# Mutating a minibinder against a bacterial BFN domain-containing protein

The target is a BFN domain-containing protein from bacteria.

Target sequence: MAVHQVLMEIAGVRMDVPSAQPVVVLREVEGGRHLPIWIGTNEATSIVFAVQGIEPPRPLTHDLLLSVATAFGRTLTRVRIHTVEEGVFHAALEFSDGTVVDSRASDAIALAARTDCPILCTETVLDEAGLVMSGDGELREPSHRSGEAEQQLPPETQVEQFRDFLDNVDPEDF

Starting binder sequence: MSEDFEKEIFSMFMDYLASGEDNEEELYQIMKKLFKQNGIELTKEEFKAMLEFYRHVWEALQQ

The two are predicted to dock like this:
């Protein structure tokens, strides 16, 4: 059976209070699942610059990386988050000549934000780490992934930040 | 609407940090109201964490 890939968009960057770590949140373009990814401050800053359309005074590493690819005649065509192992997300950068490069999810997201290329996520990753917004505004594991995953839900503070971020869309308006 | 909210958060933090004013509590009350208008309860701890992150962002822009 072919692995289904899901189109994602960057919903935003928030801070996880207990860990003091930034969290980038991806959201299914067509669906209800969200993917929170704990990342470093530098990578979060890079994502914020790209999402806000801000050019720093000197190019960041992600800007330089794209310039290097361009200098060698390659463009980034899409990124894919394809594996999660013990909370570590693995991504692939796909280039115009078919080359595939291994990447951290944070770097892949930062590069995709700069290039407006698609961000894809495998169904497997969303099954393991995806959260679903319920009618009461809480994020929960999908019911078809039972058992051990239920105790791996983000801390209540992270869920509240995640829910708060998503409450911009009132369900009653639909 | 989510994009507008994210832009407003960013702008408010950047304007505050650029102002040089030491009026953190006043900013918190304004941000708390903005978040509440969007259905979100912003705690002081969450606000302080966001401020520290945006301070890092602002400082990166000054280099």
């Amino acid at each position: 059976m072919a692995v289904h890939q899901v189109l994602m968009e960057i919903a935003g960057v928030r801070m996880d209070v207990p860990s003091a770590q930034p969290v980038v949140v991806l959201r299914e373009v067509e669906g209800g699942r969200h993917l929170p990814i704990w990342i470093g401050t530098n990578e979060a800053t890079s994502i914020v610059f790209a999402v806000q359309g801000i050019e720093p005074p000197r190019p960041l590493t992600h800007d330089l990386l794209l310039s290097v690819a361009t200098a060698f005649g390659r463009t980034l065509t899409r990124v894919r988050i394809h594996t999660v192992e013990e909370g570590v997300f693995h991504a692939a950068l796909e280039f115009s000549d078919g080359t595939v490069v291994d990447s951290r999810a944070s770097d892949a997201i930062a590069l995709a934000a700069r290039t407006d290329c698609p961000i894809l996520c495998t169904e497997t990753v969303l099954d393991e780490a995806g959260l679903v917004m319920s009618g009461d505004g809480e994020l929960r594991e999908p019911s078809h992934r039972s058992g051990e995953a239920e105790q791996q839900l983000p801390p209540e503070t992270q869920v509240e930040q995640f829910r708060d971020f998503l409450d911009n869309v009132d369900p009653e308006d639909f | 609407m989510s994009e507008d909210f994210e832009k407003e958060i960013f702008s408010m933090f950047m304007d505050y940090l650029a102002s040089g004013e030491d009026n953190e509590e006043e900013l918190y009350q304004i941000m708390k109201k903005l978040f509440k208008q969007n259905g979100i309860e912003l705690t002081k701890e969450e606000f302080k964490a966001m401020l520290e992150f945006y301070r890092h962002v602002w400082e990166a822009l000054q280099q």

All structures and outcomes here are computed rather than measured, so read every effect on binding as a prediction.

## E46Q

Binder E46, on helix 3, rests against target V17, and glutamine keeps its size while removing its charge. Carrying E46Q, the binder is predicted to be greatly impaired relative to the starting design, which remains the current lead. Q46 still meets V17, but the binder sits differently on the target. The local contact does not explain the loss.

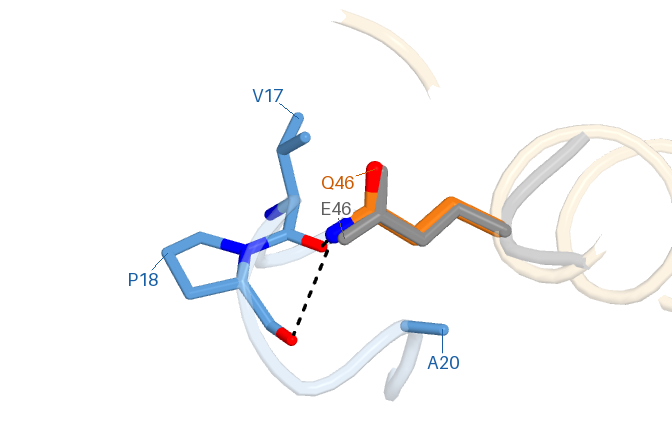
E46Q near target V17, P18 and A20, with the old binder laid onto the new pose, the old side chain gray, the new one orange and target residues blue. Throughout, dashed lines are the polar contacts of just the one model drawn; a bond that most other predictions lack is treated as absent in the text.

## Q63F

The binder's last residue, Q63, only grazes target P57. If Q63F is introduced, binding is expected to stay about the same. F63 brushes target P57 and R58 without settling against either, so the ring probably buries too little surface to matter. The mutation is not kept.

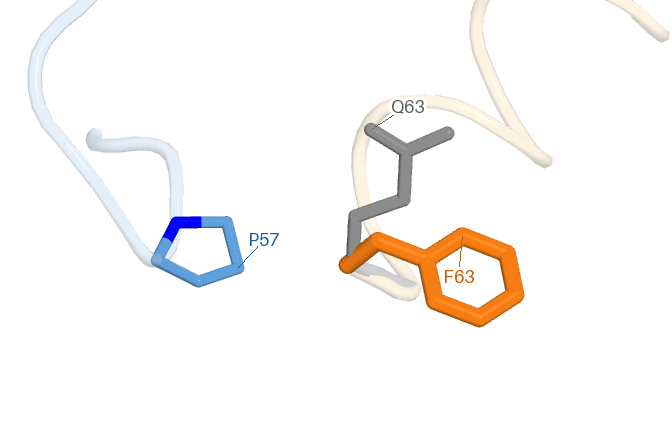
Q63F beside target P57.

## F10D

F10, on binder helix 1, lies against target V48, Q52 and I54. F10D yields a far looser binder in the prediction. No reliable bound arrangement emerges, so there are no new contacts to read. A short, charged aspartate is costly to remove from water and likely makes a poor cover for this largely nonpolar patch.

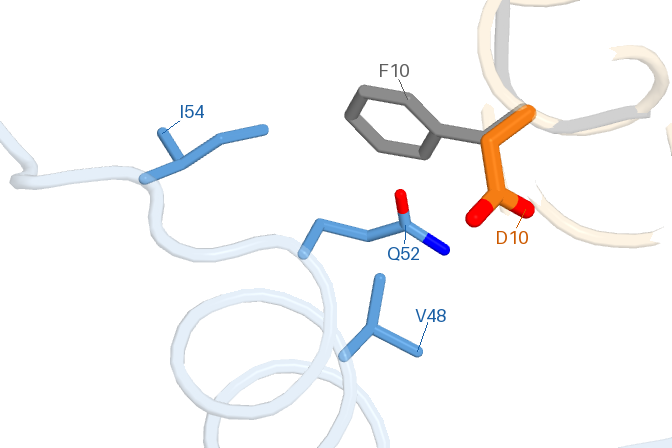
F10D laid onto the earlier design's pose, with target V48, Q52 and I54.

## F53I

Binder F53 reaches from helix 3 to target V13 and M15 on a strand and T41, A44, T45 and V48 on a helix. The F53I variant is predicted to engage the target much less strongly than the current lead. It cannot be placed on the target with confidence. Isoleucine is also hydrophobic, which suggests that this site needs the reach and shape of the ring as well.

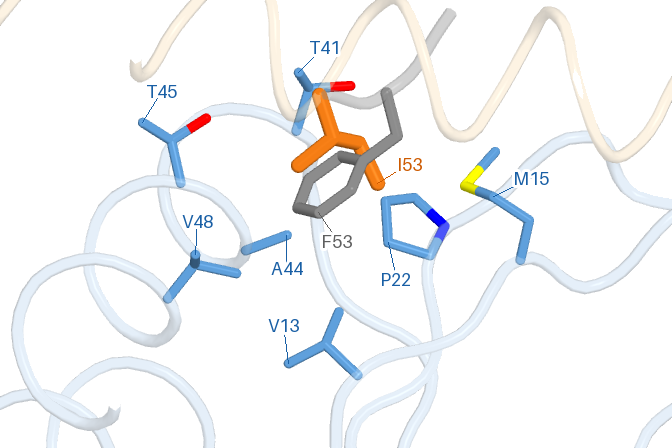
F53I among target V13, M15, T41, A44, T45 and V48.

## F10H

Histidine puts a smaller, polar ring where binder F10 covers target V48, Q52 and I54. Variant F10H is modelled as a severely compromised binder. Its position on the target is uncertain. A ring alone is apparently insufficient here, perhaps because the histidine nitrogens need hydrogen-bond partners that valine and isoleucine side chains cannot supply.

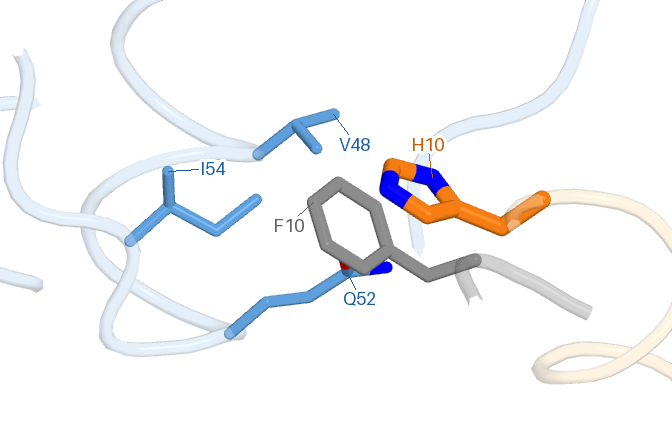
F10H with target V48, Q52 and I54.

## F10L

Leucine keeps binder position 10 nonpolar but gives up the ring that touches target V48, Q52 and I54. The predicted affinity of F10L is much lower than that of the current lead. L10 retains Q52 and I54 but loses V48, and the binder shifts. Taken together, aspartate, histidine and leucine suggest that this patch needs a side chain both large and nonpolar. F10 stays.

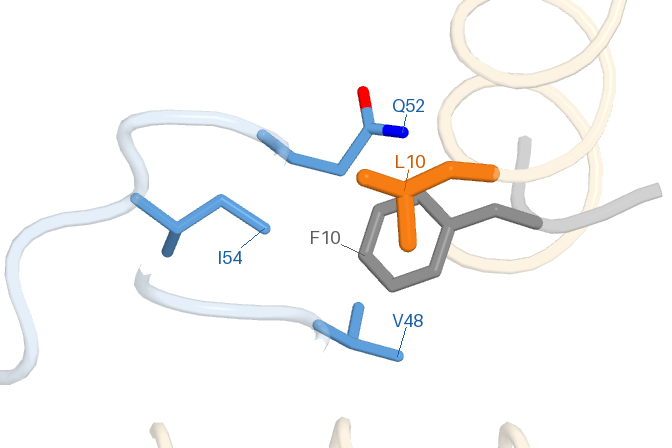
F10L beside target V48, Q52 and I54.

## E6M

E6, on binder helix 1, forms a salt bridge with target R14. Carrying E6M, the binder is impaired in computed binding relative to the current lead.

The binder moves, and M6 lies against target I10, A11, G12 and V51, with a backbone hydrogen bond to target Q52. Binder E41 gains packing and a backbone hydrogen bond with target D136, while binder E46 takes over the pairing with R14. These contacts apparently fail to make up for the original arrangement, so E6 stays.

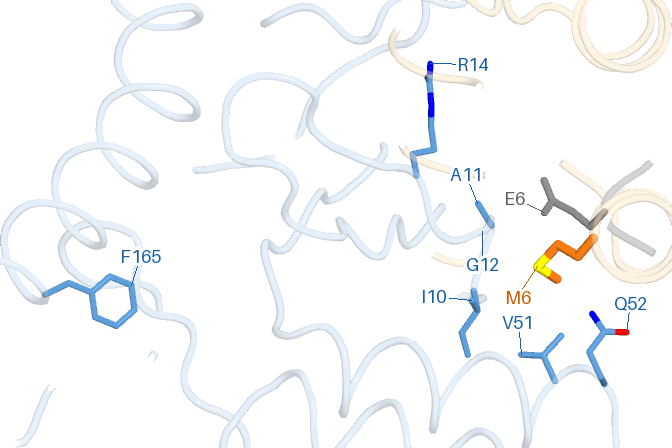
E6M with target I10, A11, G12, R14, V51 and Q52.

## A49L

Binder A49, on helix 3, touches target M15 with only a methyl group for a side chain. If A49L is introduced, binding is predicted to improve. L49 keeps M15 and extends to target V17 and A20, probably burying nonpolar surface that alanine leaves uncovered. This variant becomes the current lead.

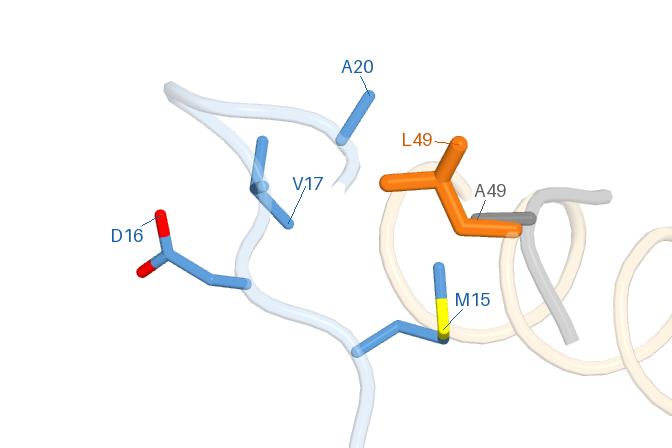
A49L near target M15, D16, V17 and A20.

## L49I

Binder L49 now covers target M15, V17 and A20, and isoleucine has the same atoms with the branch closer to the backbone. L49I yields a much looser predicted binder than the current lead. I49 touches the same residues, while binder F53 trades target T45 for P22 and binder E6 slips off target G12. The earlier branch may disturb the fit and suit the helix less well, though these small contact changes hardly explain so large a loss.

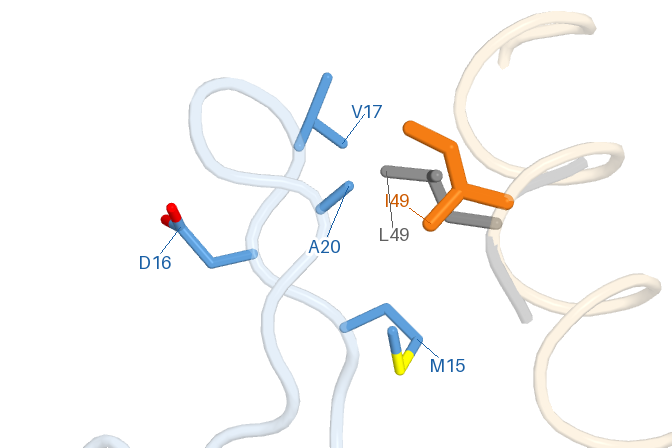
L49I with target M15, D16, V17 and A20.

## L49K

Lysine brings a positive charge to the spot where binder L49 meets target M15, V17 and A20. The L49K variant is expected to engage the target far less strongly than the current lead. No dependable pose is found. A likely cause is the cost of burying a charged amine against these nonpolar side chains. L49 is retained.

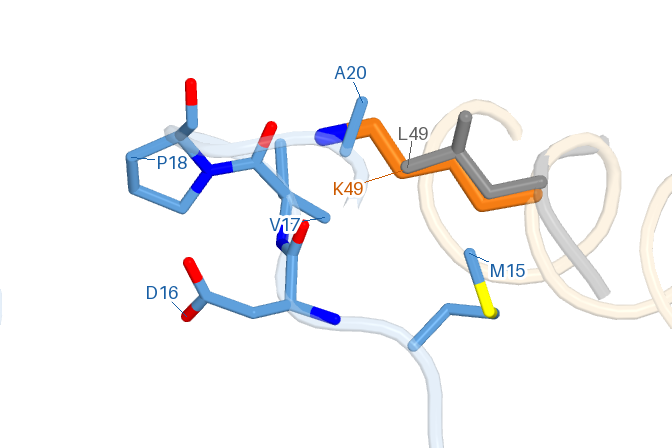
L49K laid onto the earlier design's pose, near target M15, V17 and A20.

## E6H+F53K

In the current lead, binder E6 touches target A11 and G12 and pairs with R14, while binder F53 sits among target V13, M15, T41, A44, T45 and V48. Variant E6H+F53K behaves in the prediction as a badly compromised binder. Its placement is too uncertain to assign contacts. Lysine in the largely nonpolar site and loss of the acid facing R14 could both hurt, and their effects cannot be separated here.

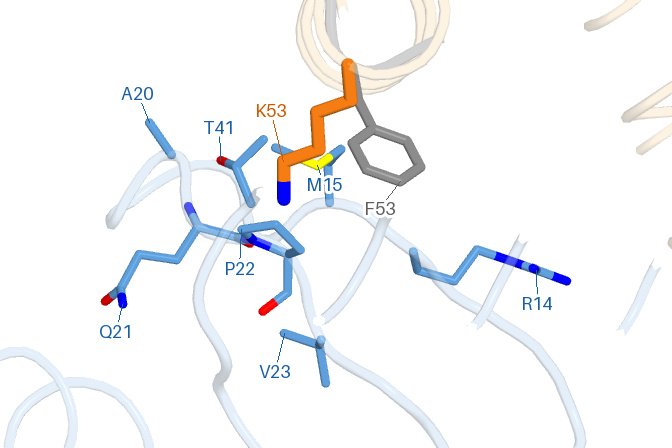
F53K in the double variant, laid onto the earlier design's pose, near target M15, P22 and T41.

## E6L+H56S

This pair replaces binder E6, the partner of target A11, G12 and R14, and binder H56, which leans on target T41 and T45. The variant's computed affinity is far lower than that of the current lead. L6 keeps only G12, S56 scarcely reaches T41, and binder F53 loses target V13. Both the missing salt bridge and the thinner packing along helix 3 plausibly contribute. Neither mutation is kept.

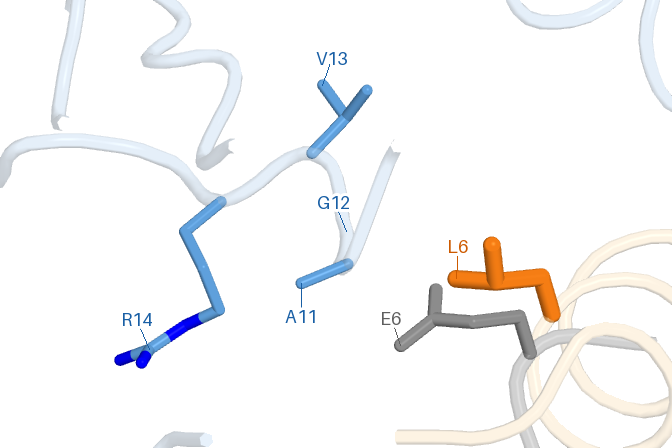
E6L in the double variant, with target A11, G12, V13 and R14.

## M50E

Binder M50, on helix 3, lies against target M15. Carrying M50E, the binder is predicted to be improved relative to the current lead.

E50 packs against target R14 and M15, forms a salt bridge with R14 and accepts a hydrogen bond from the M15 backbone. Binder L61 also gains target P56. Glutamate probably suits this spot because its methylene groups preserve some packing while its carboxylate serves both a positive charge and a backbone amide. The current lead is now A49L+M50E.

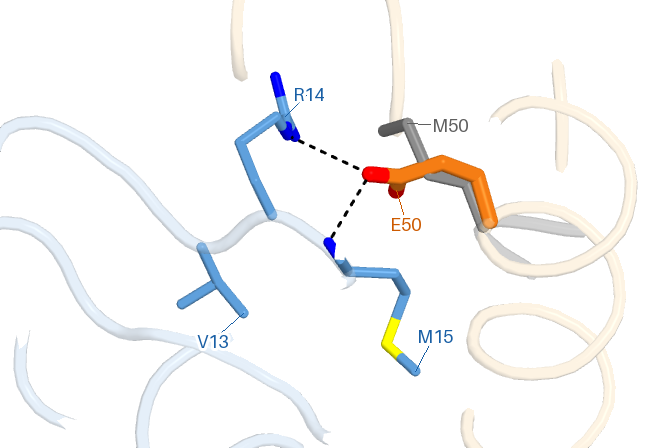
M50E beside target V13, R14 and M15.

## I9E+L49V

Binder I9, on helix 1, makes only glancing contact with target R14, while binder L49 spans target M15, V17 and A20. If I9E+L49V is introduced, binding is expected to weaken. E9 forms a salt bridge with R14, but V49 reaches only M15. Lost packing may outweigh a further acid on an arginine that already has partners, although neither mutation is tested alone. The current lead stands.

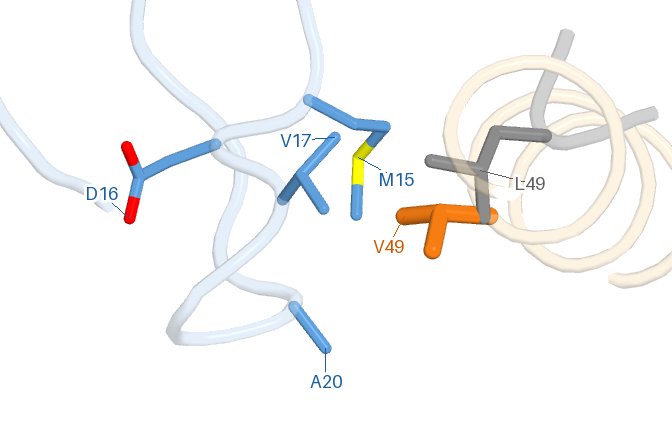
L49V in the double variant, near target M15, D16, V17 and A20.

## M1F

M1, at the binder's N terminus, has no consistent contact with the target in the current lead. M1F yields a binder predicted to be roughly equivalent. F1 lies against target A11, G12, R14 and V25 and makes a backbone hydrogen bond to R27. Binder H56 gains a hydrogen bond to target N42, while binder E50 loses its packing against R14. The changes may offset one another, or contacts from a flexible end may be worth little. M1 stays.

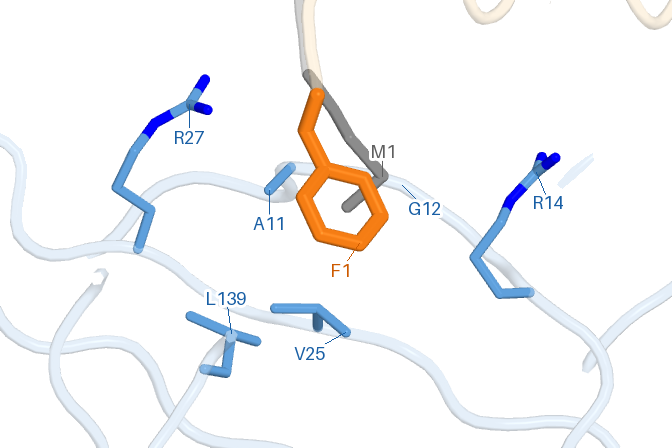
M1F with target A11, G12, R14, V25 and R27.

## F35A

F35, on binder helix 2, only skims target R14. The F35A variant is modelled as engaging the target less strongly than the current lead. A35 has no lasting target contact, and binder E6 loses target G12, although binder H56 gains a hydrogen bond to target N42. With so little direct contact at stake, the ring may matter mainly as a support for the binder's own helices. F35 is retained.

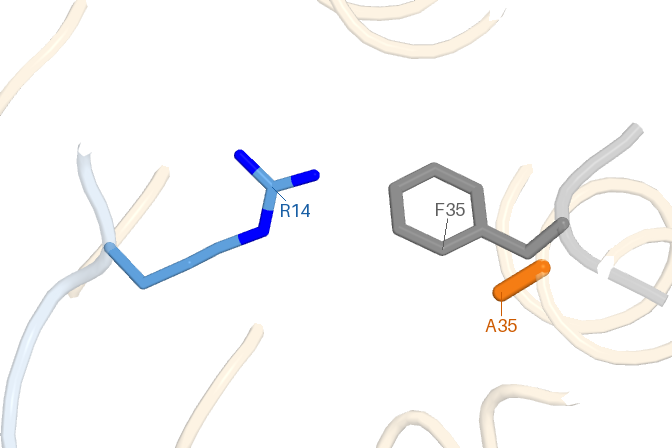
F35A near target R14.

## E50A

Binder E50 packs against target R14 and M15, pairing with the arginine's charge and hydrogen bonding to the methionine's backbone. The predicted affinity of E50A is lower than that of the current lead. A50 hardly reaches M15, binder E6 loses target G12, and binder L61 loses target P56. Glutamate outperforms both methionine and alanine, which supports the inference that its polar contacts matter. E50 stays.

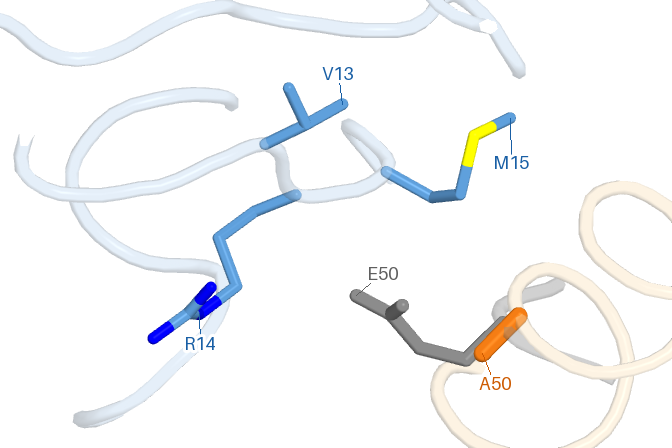
E50A beside target V13, R14 and M15.

## K7R+E46Q

Binder K7, on helix 1, lightly brushes target Q52, and binder E46 rests against target V17. Variant K7R+E46Q is predicted to behave as an improved binder, and it becomes the current lead.

R7 still only grazes Q52, whereas Q46 keeps V17 and adds a hydrogen bond to the backbone of target M15. Recall that E46Q alone is strongly unfavorable in the starting design. With E50 now one helical turn away, a neutral residue at 46 may avoid crowding negative charges. However, L49 and R7 also differ between the two cases, and the gain cannot be assigned to either new mutation alone.

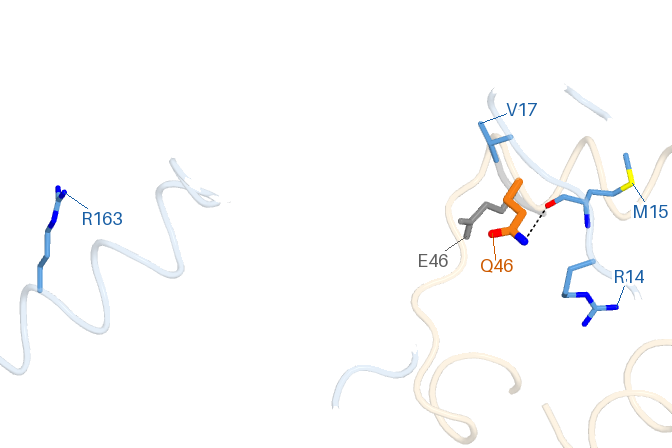
E46Q in the double variant, with target R14, M15, V17 and R163.

## The final design: K7R+E46Q+A49L+M50E

The best design overall carries these four mutations. It is predicted to bind far better than the starting design, and its interface is modelled with confidence.

Final sequence: MSEDFEREIFSMFMDYLASGEDNEEELYQIMKKLFKQNGIELTKEQFKLELEFYRHVWEALQQ

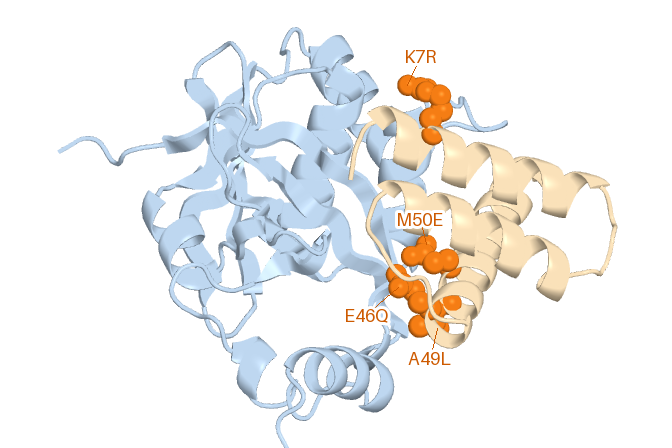
The whole final complex, with the target pale blue, the binder pale orange and the side chains that differ from the start as orange spheres.

## What this target wants from a binder

The predictions favor two phenylalanine anchors on the binder: F10 against target V48, Q52 and I54, and F53 between the target strand bearing V13 and M15 and the helix bearing T41 to V48. Every replacement tried at these positions comes with a large predicted loss. Binder H56, V57, A60 and L61 continue the interface across target T41, T45, F49 and I54, though none is tested alone.

At binder position 49, leucine is the favored cover for target M15, V17 and A20. Around target R14, the predictions favor glutamates at binder positions 6 and 50, with bulky F35 retained nearby. The backbone of target M15 offers hydrogen bonds to binder E50 and Q46, but Q46 is favored only in the design that also carries R7, L49 and E50.

The predictions argue against shrinking or charging the aromatic anchors, placing lysine or a β-branched residue at position 49, and removing the acids at positions 6 and 50. Phenylalanine at either end of the binder brings no predicted benefit, even where it adds contacts.